Biochemist: The target is acyl carrier protein from Paenibacillus.

Target sequence: MDRVQILDVIRDIVAYELKLVAHPQEIQEESDLLADYSIDSIKIIQLIVEIETAFDFEIDTAMLSTETITRISELITYVGRQLLHADGD

Starting binder: SNEHREILIEQIEKLRDIARRTTNPEIKRKLNRAIKVISVVLRVFGFDFDDDDFDDDDEDDAELLRWARRNSKKVYRYAPRLFFPIILKLIQ

Predicted starting complex, target first:
């Protein structure tokens, strides 16, 4: 998956599962869920669980920072790295 | 495992203590919501857990608790290392 495809999945999660925004398109690559939308700790956990479900991988929580999860550009990069390792081509 | 359950119960009791002591109503509400989520997950797995302090029917919580039931396996698996550290970090 490329970055735009990953972003679109994250947009759907943030808008429809977490209900942080009314429309998925409000979420951009430069968005910060903490600074821009005041995401709380429970919704951060929901986000992690929904990402694992949508992309079918396990997140290494020992290596994960809050910034990596709440800054959309960093989250896309992290997901992209995980998908490359999972494919093992 | 029994160790995993004991960690969850211990962490819930720590969150309860913080919630009782805080005077900030928003922090108290956030902590109580977190405790409700884990309590629901523990009940799904058949663990006996005393939750007699969780008697309100906040409408905003209903959808969250339905989500927690749907995702109980993942929340249970990850909660000791993920859920509690993030909660404790963000309420400071």
């Amino acid at each position: 998956m490329d970055r735009v495809q990953i972003l679109d999945v994250i947009r759907d999660i943030v808008a429809y599962e977490l209900k942080l925004v009314a429309h998925p398109q409000e979420i951009q690559e430069e968005s910060d869920l903490l600074a821009d939308y005041s995401i709380d700790s429970i919704k951060i956990i929901q986000l992690i669980v929904e990402i694992e479900t949508a992309f079918d991988f396990e997140i290494d929580t020992a290596m994960l920072s809050t910034e990596t999860i709440t800054r959309i550009s960093e989250l896309i990069t992290y997901v992209g790295r995980q998908l490359l390792h999972a494919d093992g081509d | 495992s029994n160790e995993h359950r004991e960690i969850l119960i211990e962490q819930i009791e720590k969150l309860r203590d913080i919630a009782r002591r805080t005077t900030n109503p928003e922090i108290k509400r956030k902590l109580n919501r977190a405790i409700k989520v884990i309590s629901v997950v523990l009940r799904v797995f058949g663990f006996d857990f005393d939750d007699d302090d969780f008697d309100d029917d906040d409408e905003d919580d209903a959808e969250l608790l339905r989500w927690a039931r749907r995702n109980s396996k993942k929340v249970y698996r990850y909660a000791p290392r993920l859920f509690f550290p993030i909660i404790l970090k963000l309420i400071q």

Structural biologist: All the structures and outcomes here are computed predictions, not measurements.

Biochemist: Does K30E+R33K+F83L lose or gain predicted affinity?

Structural biologist: It gains predicted affinity and becomes the working design. On binder helix 2, Lys30 only grazes the target, whereas Glu30 hydrogen-bonds to target Ser41, despite lying near the like-charged Asp40. Lys33 gives up Arg33's salt bridge to that aspartate. On helix 3, Leu83 rests against target Ile45 as Phe83 does, while binder Lys74 and Arg77 gain bridges to target Glu52. No single mutation can take the credit.

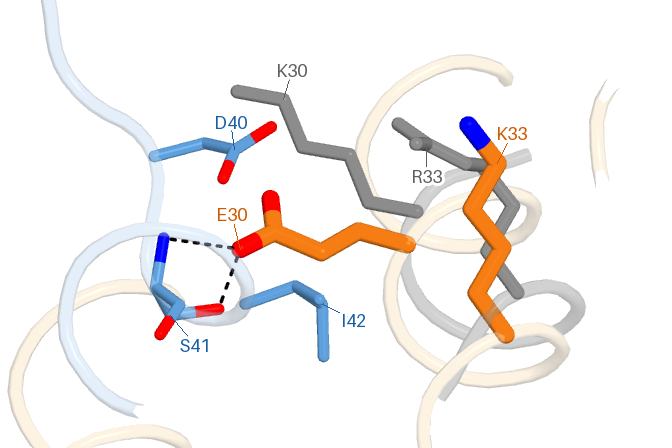
K30E and R33K beside target Asp40, Ser41 and Ile42, with old side chains gray, new ones orange and target residues blue. Throughout, dashed lines are the polar contacts of just the one model drawn; the text counts only contacts that most of the models share.

Biochemist: Does I86V+K89I cost us any predicted binding?

Structural biologist: Yes, a great deal in the model, so we drop it. On binder helix 3, Ile86 packs against target Ile44 and Ile45; the shorter valine touches Ser41 and Ile44 but misses Ile45. Ile89 cannot keep Lys89's salt bridge to target Glu67, and binder Arg77 loses its bridge to Glu52. Either mutation could be responsible.

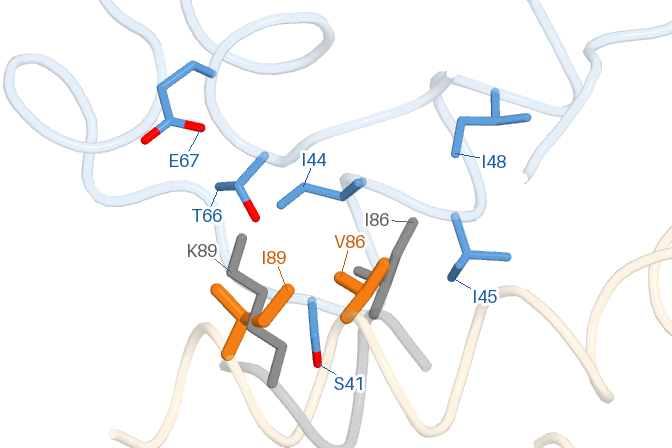
I86V and K89I near target Ile44, Ile45 and Glu67.

Biochemist: With K89V alone, would predicted binding strengthen?

Structural biologist: No, it is predicted to stay about the same, and we keep Lys89. Valine makes no lasting target contact, so the bridge to target Glu67 looks dispensable. That points toward Val86 as the previous round's problem, though Ile89 isn't tested alone.

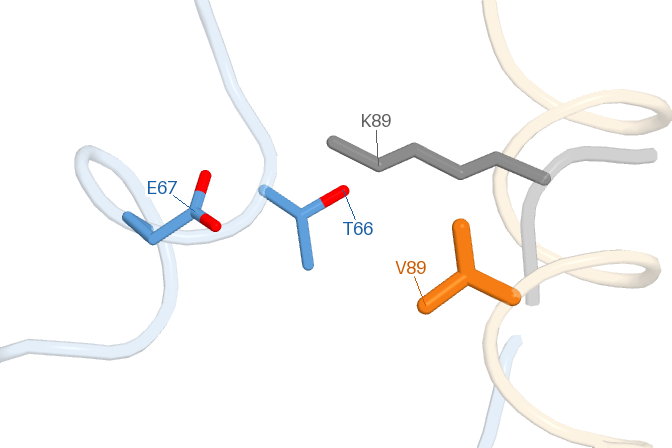
K89V near target Thr66 and Glu67.

Biochemist: Is K74N a predicted gain or loss?

Structural biologist: A large predicted loss, so Lys74 stays. From binder helix 3, it lies against target Val49 and Glu52, forms a salt bridge with Glu52 and hydrogen-bonds to Thr53. Asparagine keeps Val49 and Thr53 but loses Glu52, as does binder Arg77. Reach and positive charge probably both matter here.

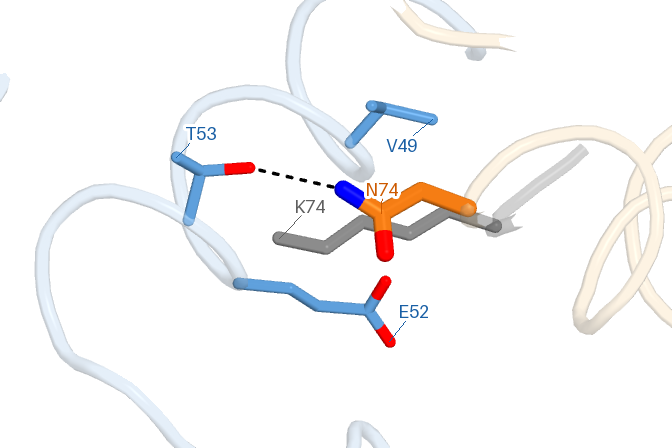
K74N beside target Val49, Glu52 and Thr53.

Biochemist: Is there a predicted cost to E63R+L82Q+L90F?

Structural biologist: Yes, predicted binding falls sharply, and we discard it. In the working design's third helix, Glu63 pairs with target Lys19, Leu82 packs against target Ile48 and Thr61, and Leu90 touches target Ser41. The variant has no reliable placement, so its contacts are unknown. Polar glutamine may suit the greasy Ile48 poorly, but that is a guess.

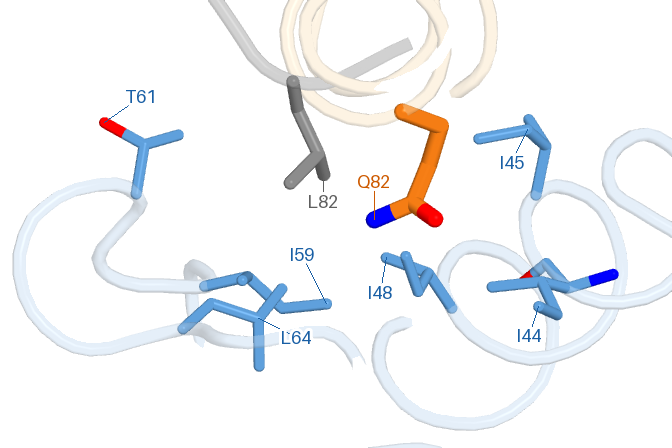
L82Q, laid onto the earlier design's pose, near target Ile45, Ile48 and Thr61.

Biochemist: Would Y78R make the modelled binding stronger?

Structural biologist: Yes, it is predicted to strengthen, and this becomes the working design. Tyr78, on binder helix 3, packs against and hydrogen-bonds to target Glu52. Arginine forms salt bridges with both Glu52 and Glu58, and hydrogen-bonds to the target's Ile59 backbone. Its long, positive side chain seems well matched to this acidic patch. Elsewhere, binder Arg70 gains target Glu17 and binder Arg81 the Thr61 backbone, while the bridges from binder Arg77 to Glu52 and Lys89 to Glu67 disappear.

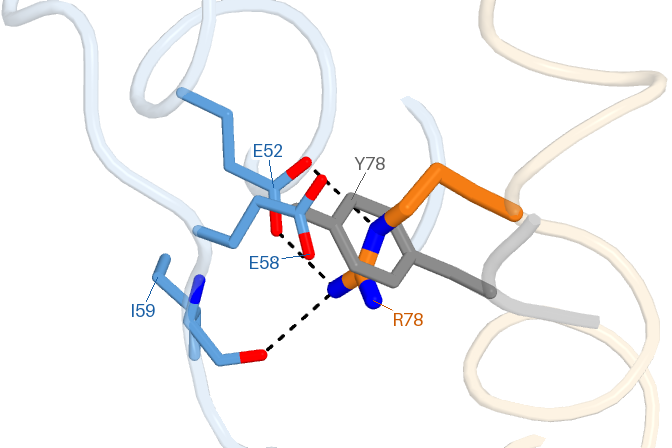
Y78R beside target Glu52, Glu58 and Ile59.

Biochemist: Which way does L64I move predicted affinity?

Structural biologist: Down, in the model, so we keep Leu64. Both side chains pack from binder helix 3 against target Ile42 and Gln46, so the contacts don't explain the loss. Isoleucine's branching near the backbone may fit less comfortably.

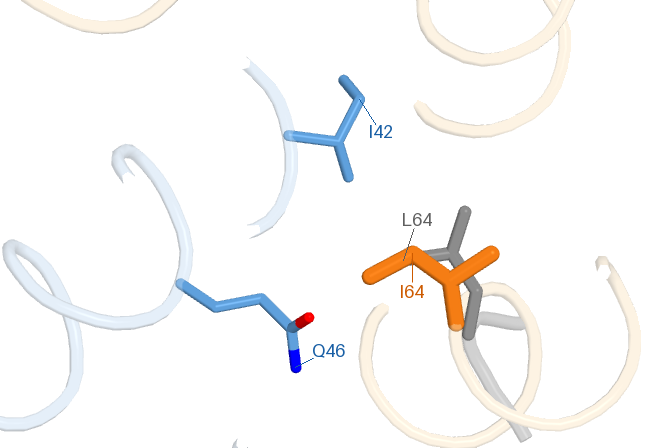
L64I against target Ile42 and Gln46.

Biochemist: Do we give up predicted binding with R20E+L90E?

Structural biologist: No, predicted binding holds, but without a gain we keep neither. Position 20, on binder helix 1, has no stable target contact with either residue. Glu90 replaces Leu90's packing against target Ser41 with a hydrogen bond, suggesting that this spot accepts a polar side chain.

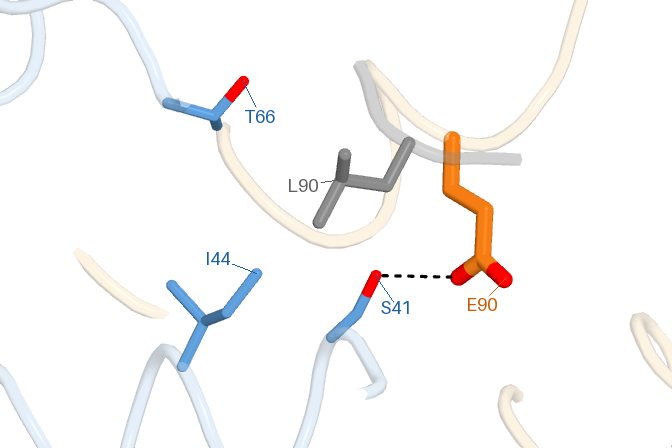
L90E near target Ser41, Ile44 and Thr66.

Biochemist: If the binder carried E30T+W67L, would it be expected to bind more tightly?

Structural biologist: No, far more weakly by prediction, so both are dropped. Binder Glu30 hydrogen-bonds to target Ser41, while Trp67, on helix 3, covers target Gln46 and Val49 and hydrogen-bonds to Glu50. The variant finds no dependable pose. Leucine lacks tryptophan's broad ring and hydrogen-bond donor, which may matter, but Thr30 could contribute too.

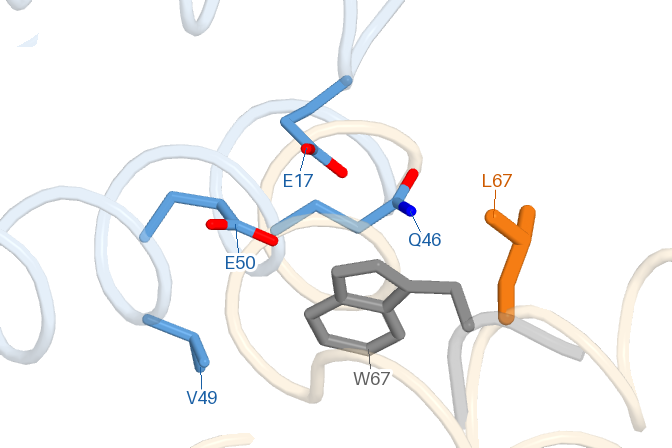
W67L, laid onto the earlier design's pose, near target Gln46, Val49 and Glu50.

Biochemist: Does E63R alone gain or lose predicted affinity?

Structural biologist: Neither, in the prediction, and Glu63 stays. Arginine gives up the salt bridge to target Lys19 and hardly reaches it, so that pairing seems to matter little. This shifts suspicion for the earlier E63R+L82Q+L90F result toward the other two mutations.

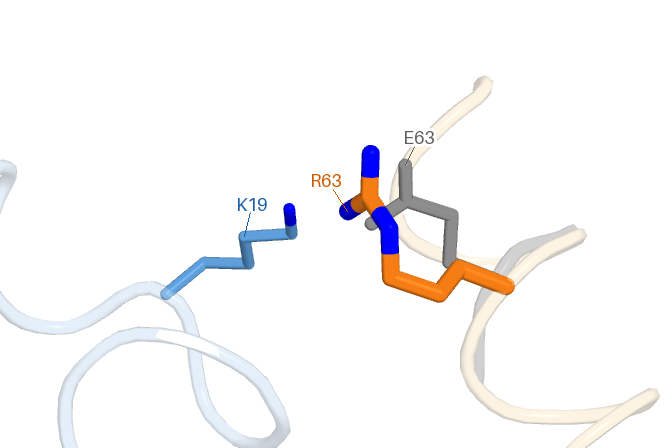
E63R near target Lys19.

Biochemist: Does L64M+I87D carry a predicted penalty?

Structural biologist: Yes, a heavy predicted one, and we leave it behind. Binder Leu64 packs against target Ile42 and Gln46, and Ile87, further along helix 3, against target Ile45. The variant can't be placed with confidence. A charge beside the hydrophobic Ile45 is plausibly costly, but methionine isn't cleared, since even isoleucine at 64 lowers predicted binding.

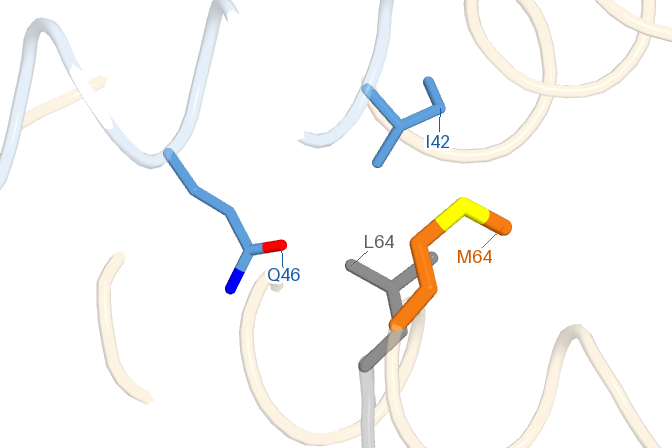
L64M near target Ile42 and Gln46.

Biochemist: Would E30N+K74N tighten predicted binding?

Structural biologist: No, it is predicted to weaken greatly, so neither is kept. Binder Asn30 preserves the hydrogen bond to target Ser41 and removes the like charge near Asp40. Binder Asn74 hydrogen-bonds to target Thr53 but loses Val49 and Glu52. Given its earlier result, K74N could account for the whole drop.

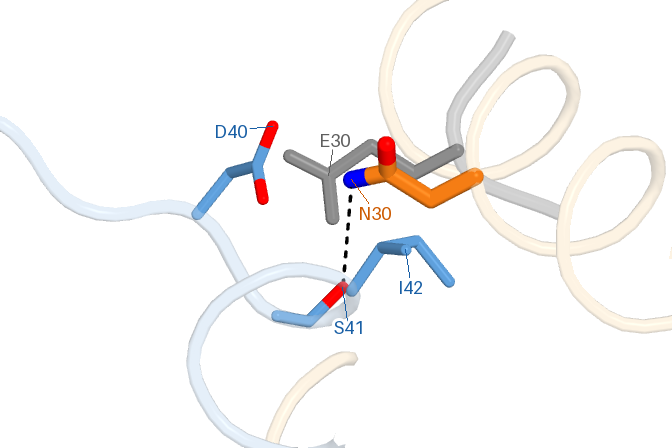
E30N beside target Asp40, Ser41 and Ile42.

Biochemist: Does predicted affinity rise or fall with R78H+L82K+L83A?

Structural biologist: It falls steeply in the model, and we discard the set. No trustworthy pose emerges. Histidine probably can't reproduce binder Arg78's bridges to target Glu52 and Glu58. Lys82 brings charge where leucine meets target Ile45 and Ile48, and Ala83 offers less to cover Ile45. Any of these could hurt.

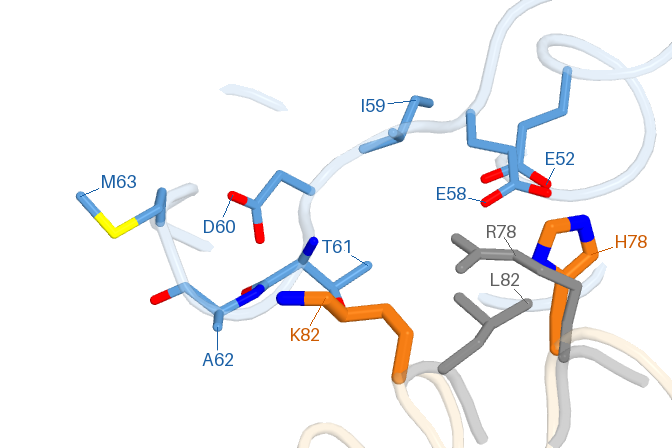
R78H and L82K, laid onto the earlier design's pose, near target Glu52, Glu58, Ile59 and Thr61.

Biochemist: Does E30N+W67V cost predicted binding?

Structural biologist: Yes, much predicted binding is lost, and the working design stands. This variant's placement is also uncertain. Binder Asn30 can still reach target Ser41 in the earlier pairing, so I suspect the small valine, which would cover less of target Gln46 and Val49 and cannot hydrogen-bond to Glu50.

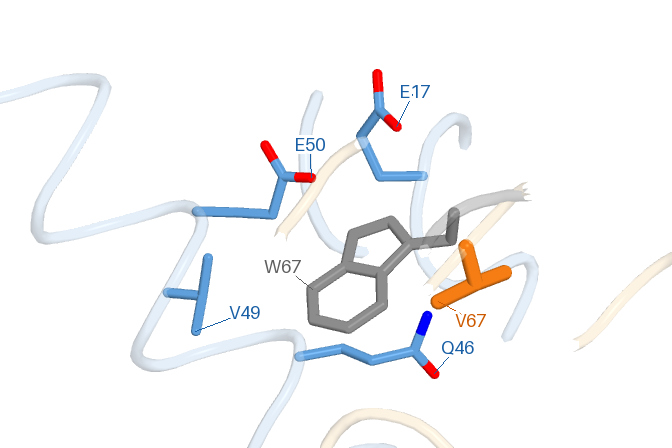
W67V, laid onto the earlier design's pose, near target Gln46, Val49 and Glu50.

Biochemist: Would W67H by itself strengthen the computed binding?

Structural biologist: No, computed binding weakens drastically, so Trp67 stays. This mutation alone leaves the binder without a convincing pose. Histidine is aromatic and can donate a hydrogen bond, so tryptophan's larger surface and reach across target Gln46, Val49 and Glu50 are probably what count.

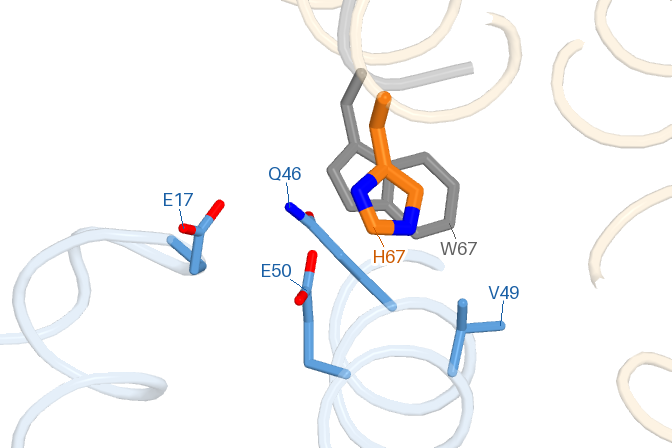
W67H near target Gln46, Val49 and Glu50.

Biochemist: Is L83M a gain or a loss in predicted affinity?

Structural biologist: Neither, by prediction, and we keep Leu83. Methionine packs against target Ile45 just as leucine and the original phenylalanine do. This binder position seems to accept several sizeable hydrophobic side chains.

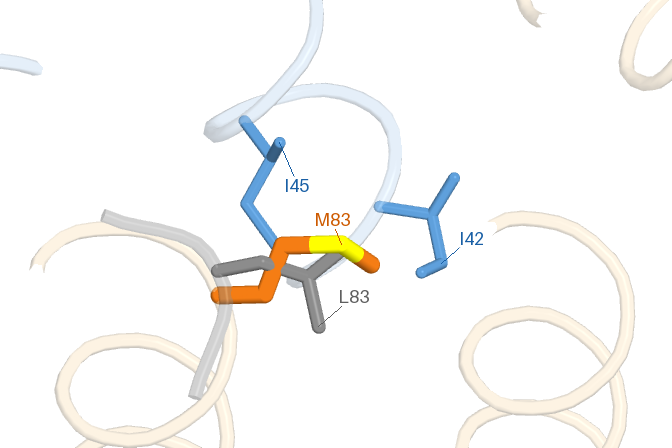
L83M near target Ile42 and Ile45.

Biochemist: Does K74R+L82I cost anything in predicted binding?

Structural biologist: No, it gains predicted binding and becomes the working design. Binder Arg74 keeps lysine's contacts with target Val49 and Glu52, including the salt bridge, and adds a hydrogen bond to Thr53. Binder Ile82 packs against target Ile45 and Ile48 like leucine. Binder Glu30 also shifts its hydrogen bond from target Ser41 to the Ile42 backbone. Both mutations preserve their position's chemistry, and their contributions can't be separated.

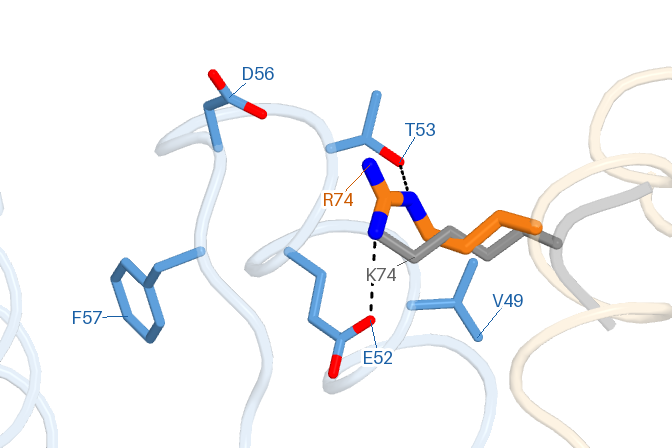
K74R beside target Val49, Glu52 and Thr53.

Biochemist: With W67R+R77Y+R81H, would predicted binding get stronger?

Structural biologist: No, predicted binding gets far weaker, and none is kept. The pose is unreliable. The mutations remove binder Trp67's ring, Arg77's charge opposite target Glu58, and the Arg81 side chain at a position whose backbone bonds to target Thr61. Losing tryptophan may be enough, judging by the other replacements there.

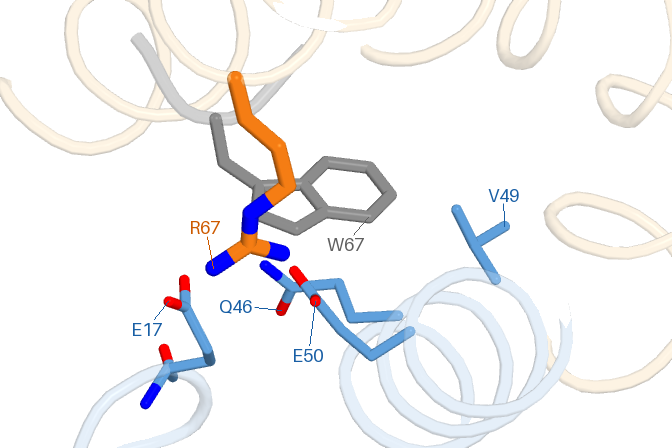
W67R, laid onto the earlier design's pose, near target Gln46, Val49 and Glu50.

Biochemist: Which design comes out best overall?

Structural biologist: The one carrying K30E+R33K+K74R+Y78R+L82I+F83L. It is predicted to bind far better than the start, with a confidently modelled interface.

Final binder: SNEHREILIEQIEKLRDIARRTTNPEIKRELNKAIKVISVVLRVFGFDFDDDDFDDDDEDDAELLRWARRNSKRVYRRAPRILFPIILKLIQ

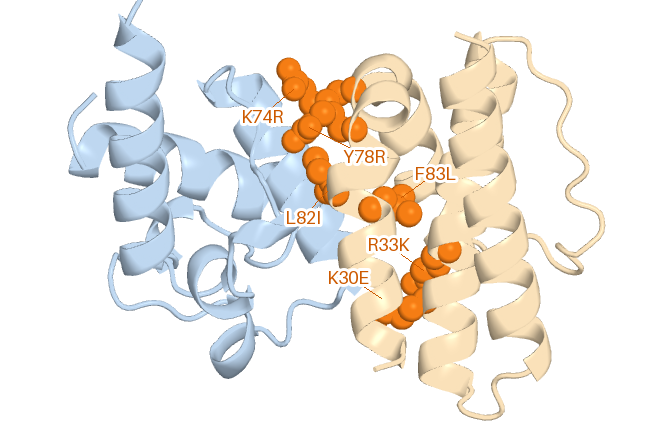
The final complex, with the target pale blue, the binder pale orange and side chains that differ from the start as orange spheres.

Biochemist: So what does this target want from a binder?

Structural biologist: The predictions favor an interface carried mainly by binder helix 3. They favor Trp67 across target Gln46, Val49 and Glu50, and Leu64 against target Ile42 and Gln46. Binder positions 82, 83 and 86 suit substantial hydrophobic side chains facing target Ile45 and its neighbours. Long, positive side chains at binder 74 and 78, both arginine in the best design, suit target Glu52 and Glu58. Binder positions 63, 89 and 90 look more forgiving.

The predictions argue against replacing Trp67, putting asparagine at 74 or putting isoleucine at 64. Less certainly, because those mutations come in groups, they discourage shrinking 83 or 86 too far and placing polar or charged residues at 82 or 87.